Designing a minibinder for a Mesorhizobium Orf172 domain protein

The target was the bacteriophage T5 Orf172 DNA-binding domain-containing protein from an unclassified Mesorhizobium.

Target sequence: MTIIRKHGPRPVREDPGFVYVMTAEHGGVKIGMSTDPTRRCKAVNRNKAIKAVVVFQRHFADHDDAERLTHIALAKWRLSGEWYSCPVEAAVAAVEALPA

Starting minibinder: GLPSFDDVPYMMSVEFDKKLDIDKDLDLIKDILKKLGINNPEVMSQSDDRVRLRAETKDGIVYVEARVDGKILTFFIPESLFNQYPDEIVIPN

A model of the two together, with the target as the first chain:
């Protein structure tokens, strides 16, 4: 038996962590967020077809917001989900342009 | 985050007797959503501690975020859906 309890509206909070850039064997570039991008990369690679590597990461006080802004900046290169056809350098530049 | 999740601020939670992992426990999360009347969840984004889903209720399409923190699973849902549940929701095993 599982009991779910209602609380109320989400409190205001910081959301610290990294925005990361990964490359994969299929040639795509993934933008995501994580407090531990190395561990996140292992989780992504549970699908053995992907073979992703972390090539860049940057810490933000609100990493969810930084990831959102990065996806907006790269929108013209979107393939599907969080994968992009941009040059790696364009993804890194988009993340580096954001305020920490 | 994805633009479609702007309006999911309301929280409800459940504590388990084991530490949760978003990637390993995704099926558990989906099963709980189904028992809450939130059907056919589609993963829109997934990170180390949260997953964002587009799903269906009797009232139409809904967006849900689920987060794990240790043994605690928290759902974030729209106010209108939140208001449809009692203060405690009993889910049979």
């Amino acid at each position: 038996m599982t009991i779910i309890r209602k609380h109320g509206p989400r409190p205001v909070r910081e959301d610290p962590g990294f925005v990361y850039v990964m490359t994969a064997e299929h040639g795509g570039v993934k933008i995501g967020m994580s407090t531990d991008p190395t561990r996140r990369c292992k989780a992504v690679n549970r699908n053995k077809a992907i073979k992703a590597v972390v090539v860049f990461q940057r810490h933000f006080a609100d990493h969810d917001d930084a990831e959102r802004l990065t996806h907006i900046a790269l929108a013209k290169w979107r393939l599907s989900g969080e994968w992009y056809s941009c040059p790696v350098e364009a993804a890194v530049a988009a993340v580096e342009a954001l305020p920490a | 985050g994805l633009p479609s999740f702007d309006d999911v601020p309301y929280m409800m939670s459940v504590e388990f007797d084991k530490k949760l992992d978003i990637d390993k426990d995704l099926d558990l999360i989906k099963d709980i959503l189904k028992k809450l009347g939130i059907n056919n969840p589609e993963v829109m984004s997934q990170s180390d501690d949260r997953v964002r889903l587009r799903a269906e209720t009797k009232d139409g399409i809904v967006y849900v975020e689920a987060r794990v923190d240790g043994k605690i699973l928290t759902f974030f849902i729209p106010e209108s859906l939140f208001n449809q549940y009692p203060d405690e929701i009993v889910i049979p095993n």

Nothing was measured: every structure and every effect on binding was predicted by a model.

The first design changed binder Leu36 to Asn, Arg52 to Gln and Arg67 to Gln. Leu36 had rested against target Ile4, Arg52 had formed a salt bridge with target Asp64, and Arg67 had lain near target Arg10 and Arg13. The result was predicted to bind more loosely than the start. It could not be placed reliably on the target, and no single change could be blamed.

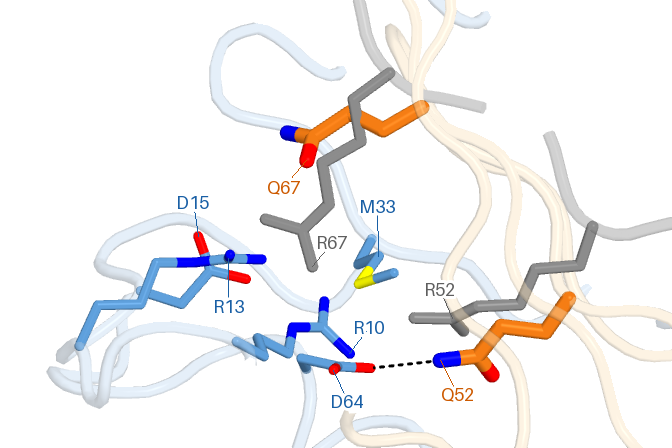
Arg52 to Gln and Arg67 to Gln near target Arg10, Arg13 and Asp64, with old side chains gray, new ones orange and target residues blue. These views use one predicted model apiece and draw its polar contacts as dashes; the text counts only contacts that most of the models share.

The next design changed only binder Arg52, the partner of target Asp64, to Lys. In short, better binding was likely. Lysine kept the salt bridge, and binder Ser45 gained hydrogen bonds to target Glu67 and Glu82. Its smaller charged group may have fitted this acidic patch more easily. This design became the current lead.

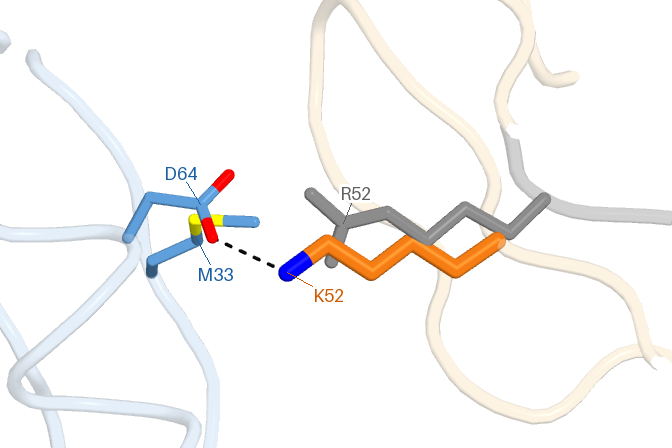
Arg52 to Lys, with target Met33 and Asp64.

Binder Glu65, which paired with target Arg10 but also lay near Asp64, was changed to Leu. The model expected binding to fall. Leucine only grazed Arg10, and binder Arg67 lost a salt bridge to target Asp64. The acid's attraction to Arg10 apparently outweighed any repulsion from Asp64.

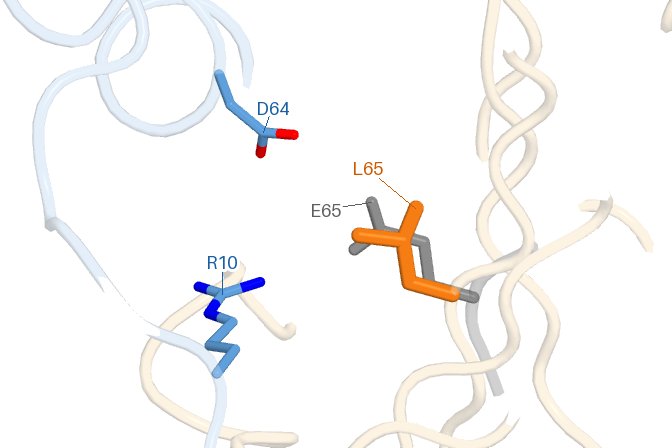
Glu65 to Leu, with target Arg10 and Asp64.

Binder Met11 was then changed to Trp. It had made backbone hydrogen bonds with target His7 and Gly8 and packed against His7, Arg10 and Pro11. The change was predicted to be roughly affinity-neutral. Tryptophan kept the backbone bonds and traded packing on Arg10 and Pro11 for contacts with target Gly8 and Pro9, perhaps an even exchange. Methionine stayed.

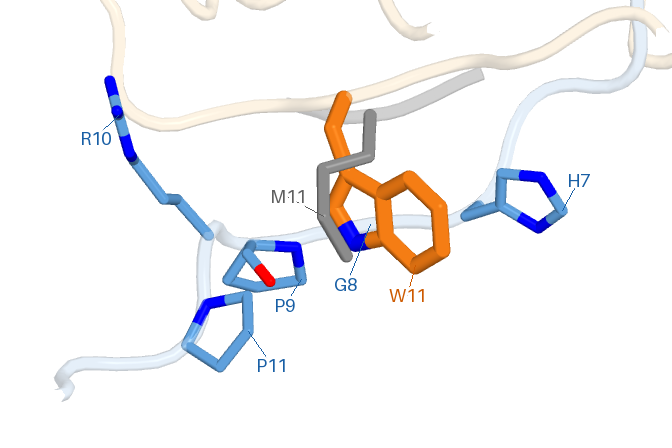
Met11 to Trp, with target residues His7 through Pro11.

Binder Asn93, which touched target Met1 and hydrogen-bonded to its backbone, was changed to Gln. The resulting binder was predicted to be about as tight as the current lead. Glutamine scarcely reached Met1, suggesting that this contact between chain ends mattered little. The change was not kept.

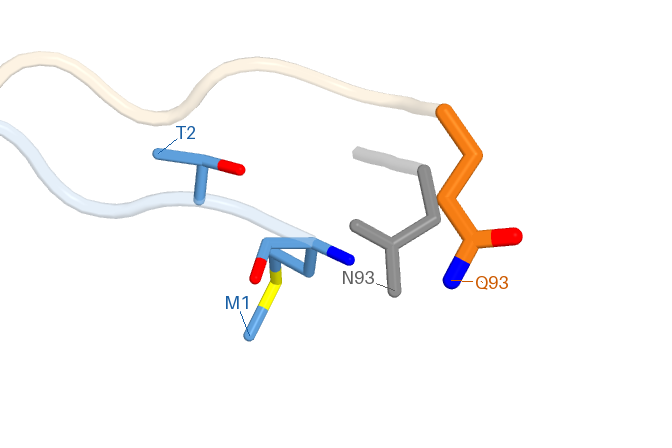
Asn93 to Gln, with target Met1 and Thr2.

Another design changed binder Asp21 to Thr, Gln46 to Asn and Asp48 to Arg. Asp21 had brushed target Arg46, the backbone of Gln46 had bonded to target Arg40 and Glu82, and Asp48 had hydrogen-bonded to target Ser34 and Thr35. Far worse binding was likely, and no dependable arrangement of the complex emerged. A long cation would plausibly disrupt the bonds made by Asp48, although that change was not tested alone.

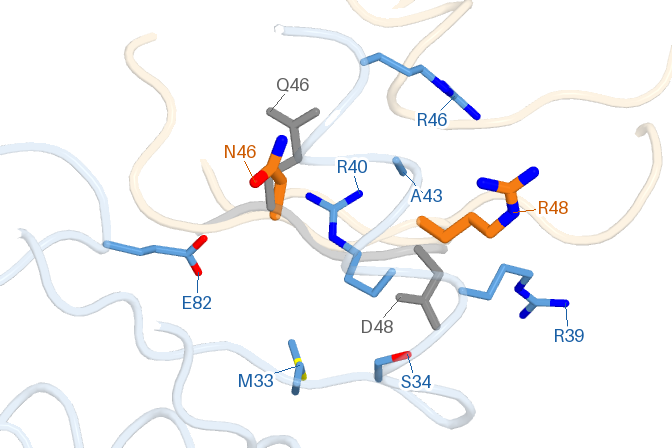
Asp48 to Arg and Gln46 to Asn, laid onto the earlier design's pose near target Ser34, Arg40 and Glu82.

Binder Met12, lying against target Ile4 and Lys6, was changed to Phe. The model expected binding to weaken. The ring touched the same residues, but binder Val14 lost contact with target Ile3. Flexible methionine may have let the paired strands settle together better.

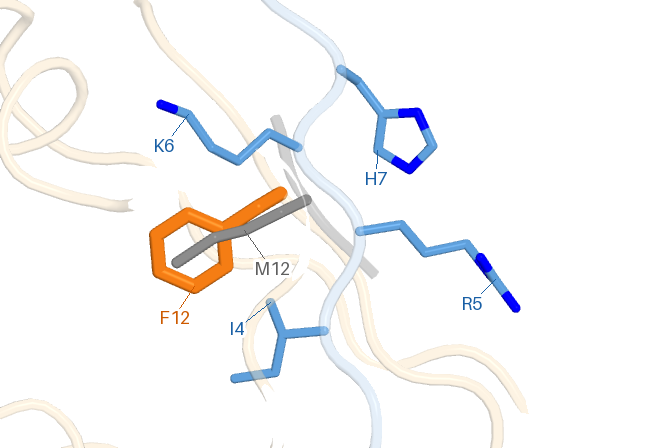
Met12 to Phe, with target Ile4 through His7.

Binder Lys30 to Ile, Phe82 to Tyr and Asp87 to Asn came together. Lys30 had no lasting target contact, Phe82 and Asp87 both bonded to target Lys6 through their backbones, and Phe82 also packed against it. The set was predicted to enhance affinity. The Lys6 contacts persisted, and tyrosine added hydrogen bonds to the backbone of target His7 and Gly8. Binder Glu42 also gained a salt bridge to target Arg78. The new hydroxyl was a plausible but unisolated cause, and all three changes entered the current lead.

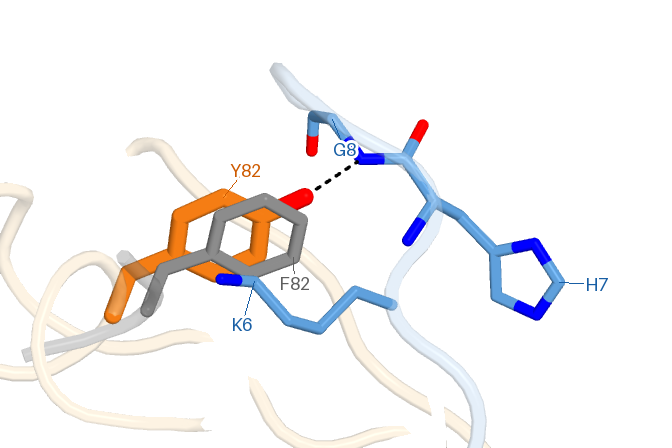
Phe82 to Tyr, with target Lys6, His7 and Gly8.

The following design changed binder Pro9 to Arg, Tyr85 to Leu and Ile89 to Val. Their backbones had bonded to target Arg10, Lys6 and Ile4, respectively, and Ile89 had also packed against Ile4. This binder was predicted to be looser than the current lead. The backbone bonds survived, but the shorter valine lost the packing, and hydrogen bonds to target Met33 and Thr35 disappeared. Either loss could have contributed.

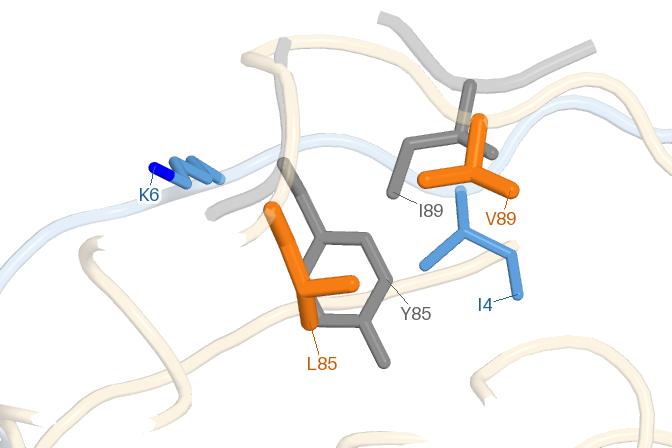
Ile89 to Val and Tyr85 to Leu, with target Ile4 and Lys6.

Binder Pro9 to Arg was next combined with Leu2 to Pro and Asn87 to Asp. Leu2 had touched target His71, while Pro9 and Asn87 had made backbone bonds to target Arg10 and Lys6. Little change in binding was likely. Position 2 lost its contact, both backbone bonds remained, and Arg9 packed against target Arg10. Gains and losses may have cancelled, and the current lead stood.

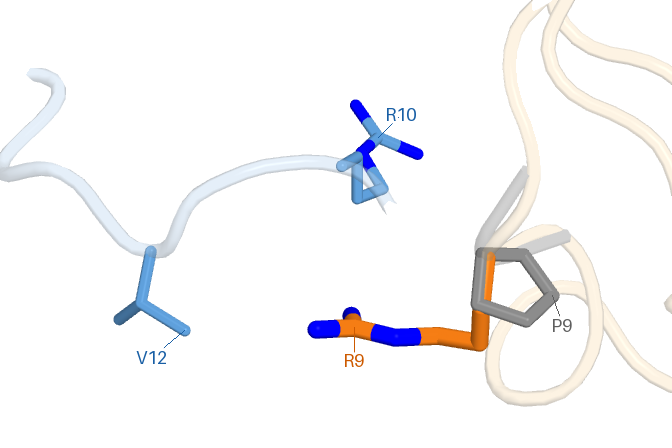
Pro9 to Arg, with target Arg10 and Val12.

Binder Ile89, which met target Ile4 through both backbone and side chain, was changed to Asn. The model expected binding to drop. Asparagine kept the backbone bond but not the packing, and contacts with target Ile3, Thr35 and Arg78 were lost elsewhere. A polar amide was probably a poor neighbour for the nonpolar Ile4.

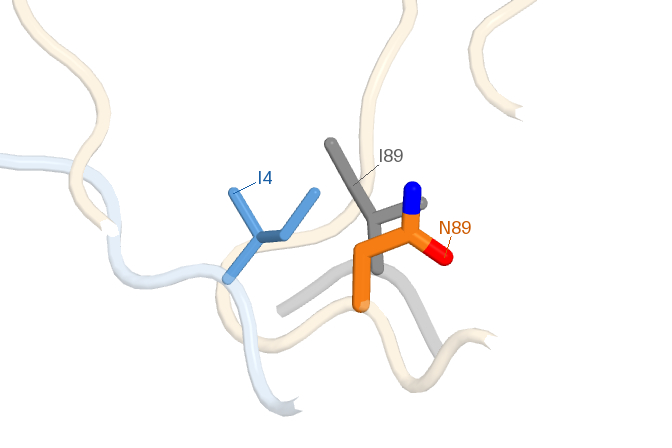
Ile89 to Asn, with target Ile4.

A further design changed binder Val43 to Ser, Gln46 to Asp and Tyr82 to Asp. Val43 had skimmed target Gly81, the backbone of Gln46 had bonded to target Arg40, and Tyr82 had engaged target Lys6, His7 and Gly8. The combination was predicted to reduce affinity. The aspartates formed salt bridges with Arg40 and Lys6, but Asp46 sat near target Glu82, the tyrosine's ring contacts vanished, and bonds to target Met33 and Thr35 were lost. The new charge pairs apparently could not compensate.

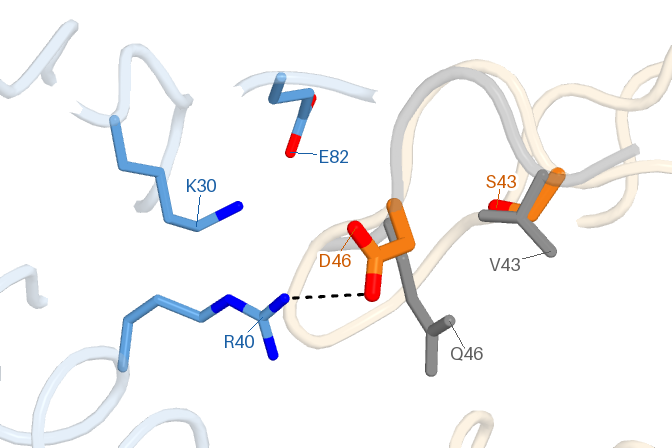
Gln46 to Asp and Val43 to Ser, with target Lys30, Arg40 and Glu82.

Binder Leu36, a packing partner of target Ile4, was changed to Glu. The product was predicted to bind about as tightly as the current lead. Glutamate made no lasting contact and binder Ile89 lost its packing on Ile4, while binder Met12 gained contact with target Arg5. Leu36 thus seemed dispensable, though it was retained.

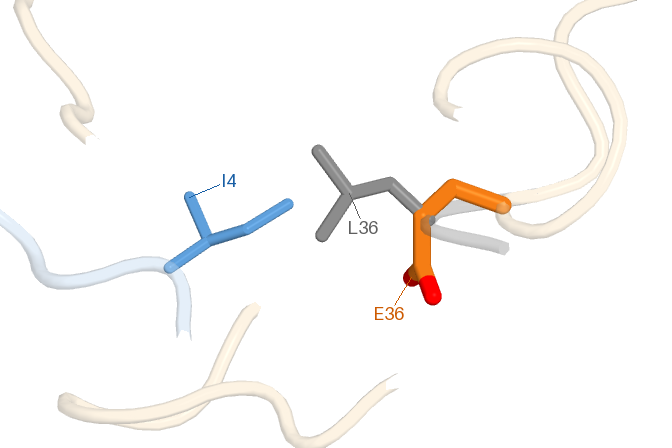
Leu36 to Glu, with target Ile4.

Binder Val14 to Ala, Lys24 to Glu and Tyr85 to Leu were tried together. Val14 had packed against target Thr2, Ile3 and Ile4, Lys24 had no persistent target contact, and the backbone of Tyr85 had bonded to target Lys6. Better binding was likely. Alanine touched only Ile4 and Leu85 kept the backbone bond, while binder Met12 and Phe16 gained packing on target Arg5 and Thr2. A smaller residue at 14 may have let its neighbours approach, but no change was isolated. All three passed into the current lead.

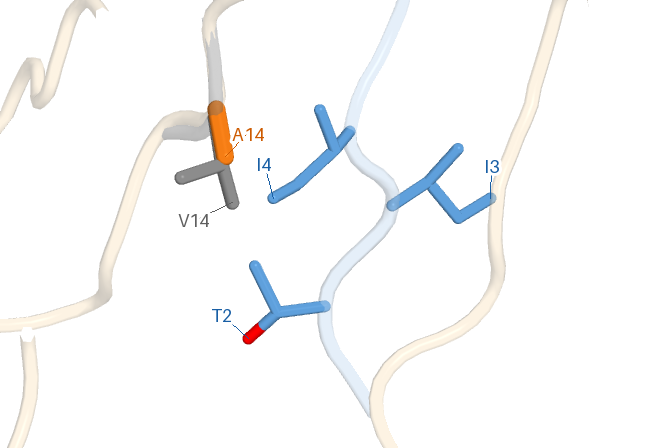
Val14 to Ala, with target Thr2, Ile3 and Ile4.

Binder Leu2 to Pro, Pro9 to Arg and Ile89 to Val were then combined. Leu2 had rested on target Arg68 and His71, while Pro9 and Ile89 had made backbone bonds to target Arg10 and Ile4. The model expected binding to fall. Both bonds held, but Pro2 lost the leucine's packing, a possible part of the cost.

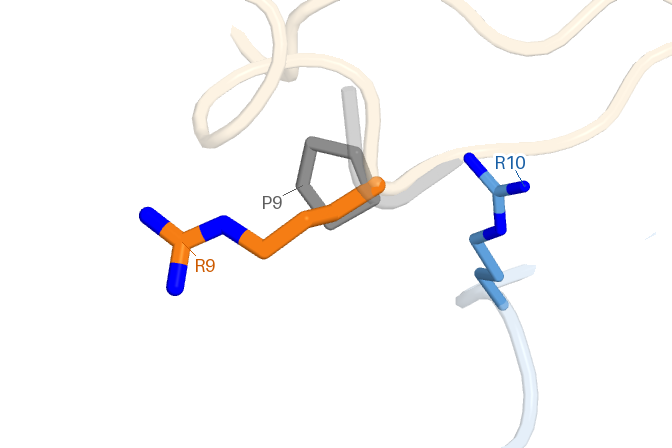
Pro9 to Arg, with target Arg10.

Another design joined binder Pro9 to Arg and Ile89 to Val, at those same backbone-bonded positions, with Ser47 to Gly. Ser47 had packed against target Met33 and hydrogen-bonded to its backbone. The set was predicted to be affinity-reducing. Glycine hardly touched Met33, binder Gln46 lost its bond to target Arg40, and Arg9 lay near the like-charged target Arg10. Any of these might have counted.

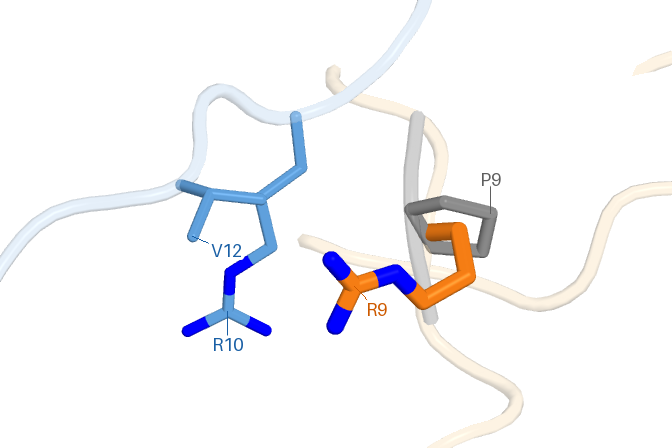
Pro9 to Arg, with target Arg10 and Val12.

Binder Pro9, backbone-bonded to target Arg10, was also changed to Arg alone. The resulting binder was predicted to be looser than the current lead. The backbone bond remained, binder Asp6 gained a salt bridge to target Arg68, and binder Asp48 lost a bond to target Thr35. These contacts did not clearly explain the result. Proline may have usefully stiffened the loop, although one earlier combination had tolerated its loss.

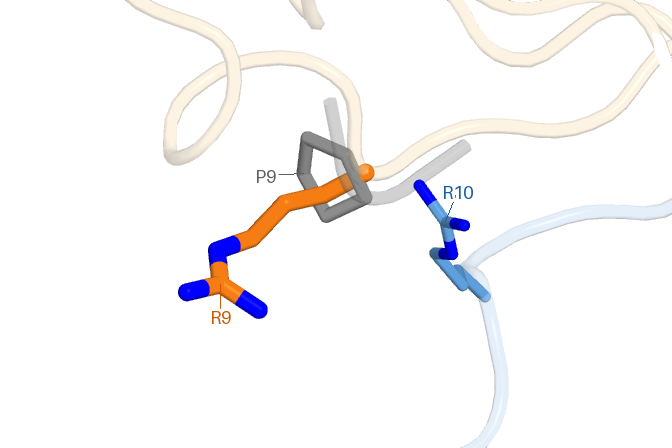
Pro9 to Arg, with target Arg10.

The best design overall therefore carried Val14 to Ala, Lys24 to Glu, Lys30 to Ile, Arg52 to Lys, Phe82 to Tyr, Tyr85 to Leu and Asp87 to Asn. It was predicted to bind far better than the start, with a confidently modelled interface.

Final minibinder: GLPSFDDVPYMMSAEFDKKLDIDEDLDLIIDILKKLGINNPEVMSQSDDRVKLRAETKDGIVYVEARVDGKILTFFIPESLYNQLPNEIVIPN

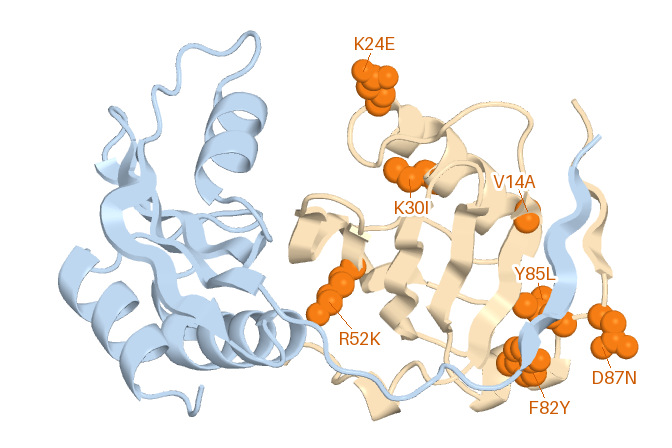
The final complex, with the target pale blue, the binder pale orange and side chains that differ from the start as orange spheres.

The predictions favored a binder that held the target's N-terminal strand through backbone hydrogen bonds from binder positions 9, 11, 13, 87, 89 and 91. Along that strand they favored flexible Met12 and nonpolar Ile89 near target Ile4, Pro9 and acidic Glu65 near target Arg10, and, within a group of changes, Tyr82 beside target Lys6 to Gly8. On the target's folded body, they favored Lys52 against target Asp64, in a design that also kept small polar Ser45, Ser47 and Asp48 bonded to target Glu67, Glu82 and Met33 through Thr35. Binder positions 11, 36 and 93 tolerated the single changes tried. The predictions argued against Arg at 9, Phe at 12, Leu at 65 and Asn at 89 and, less certainly because other changes accompanied them, against Gly at 47, Arg at 48, Gln at 52 and Asp at 82.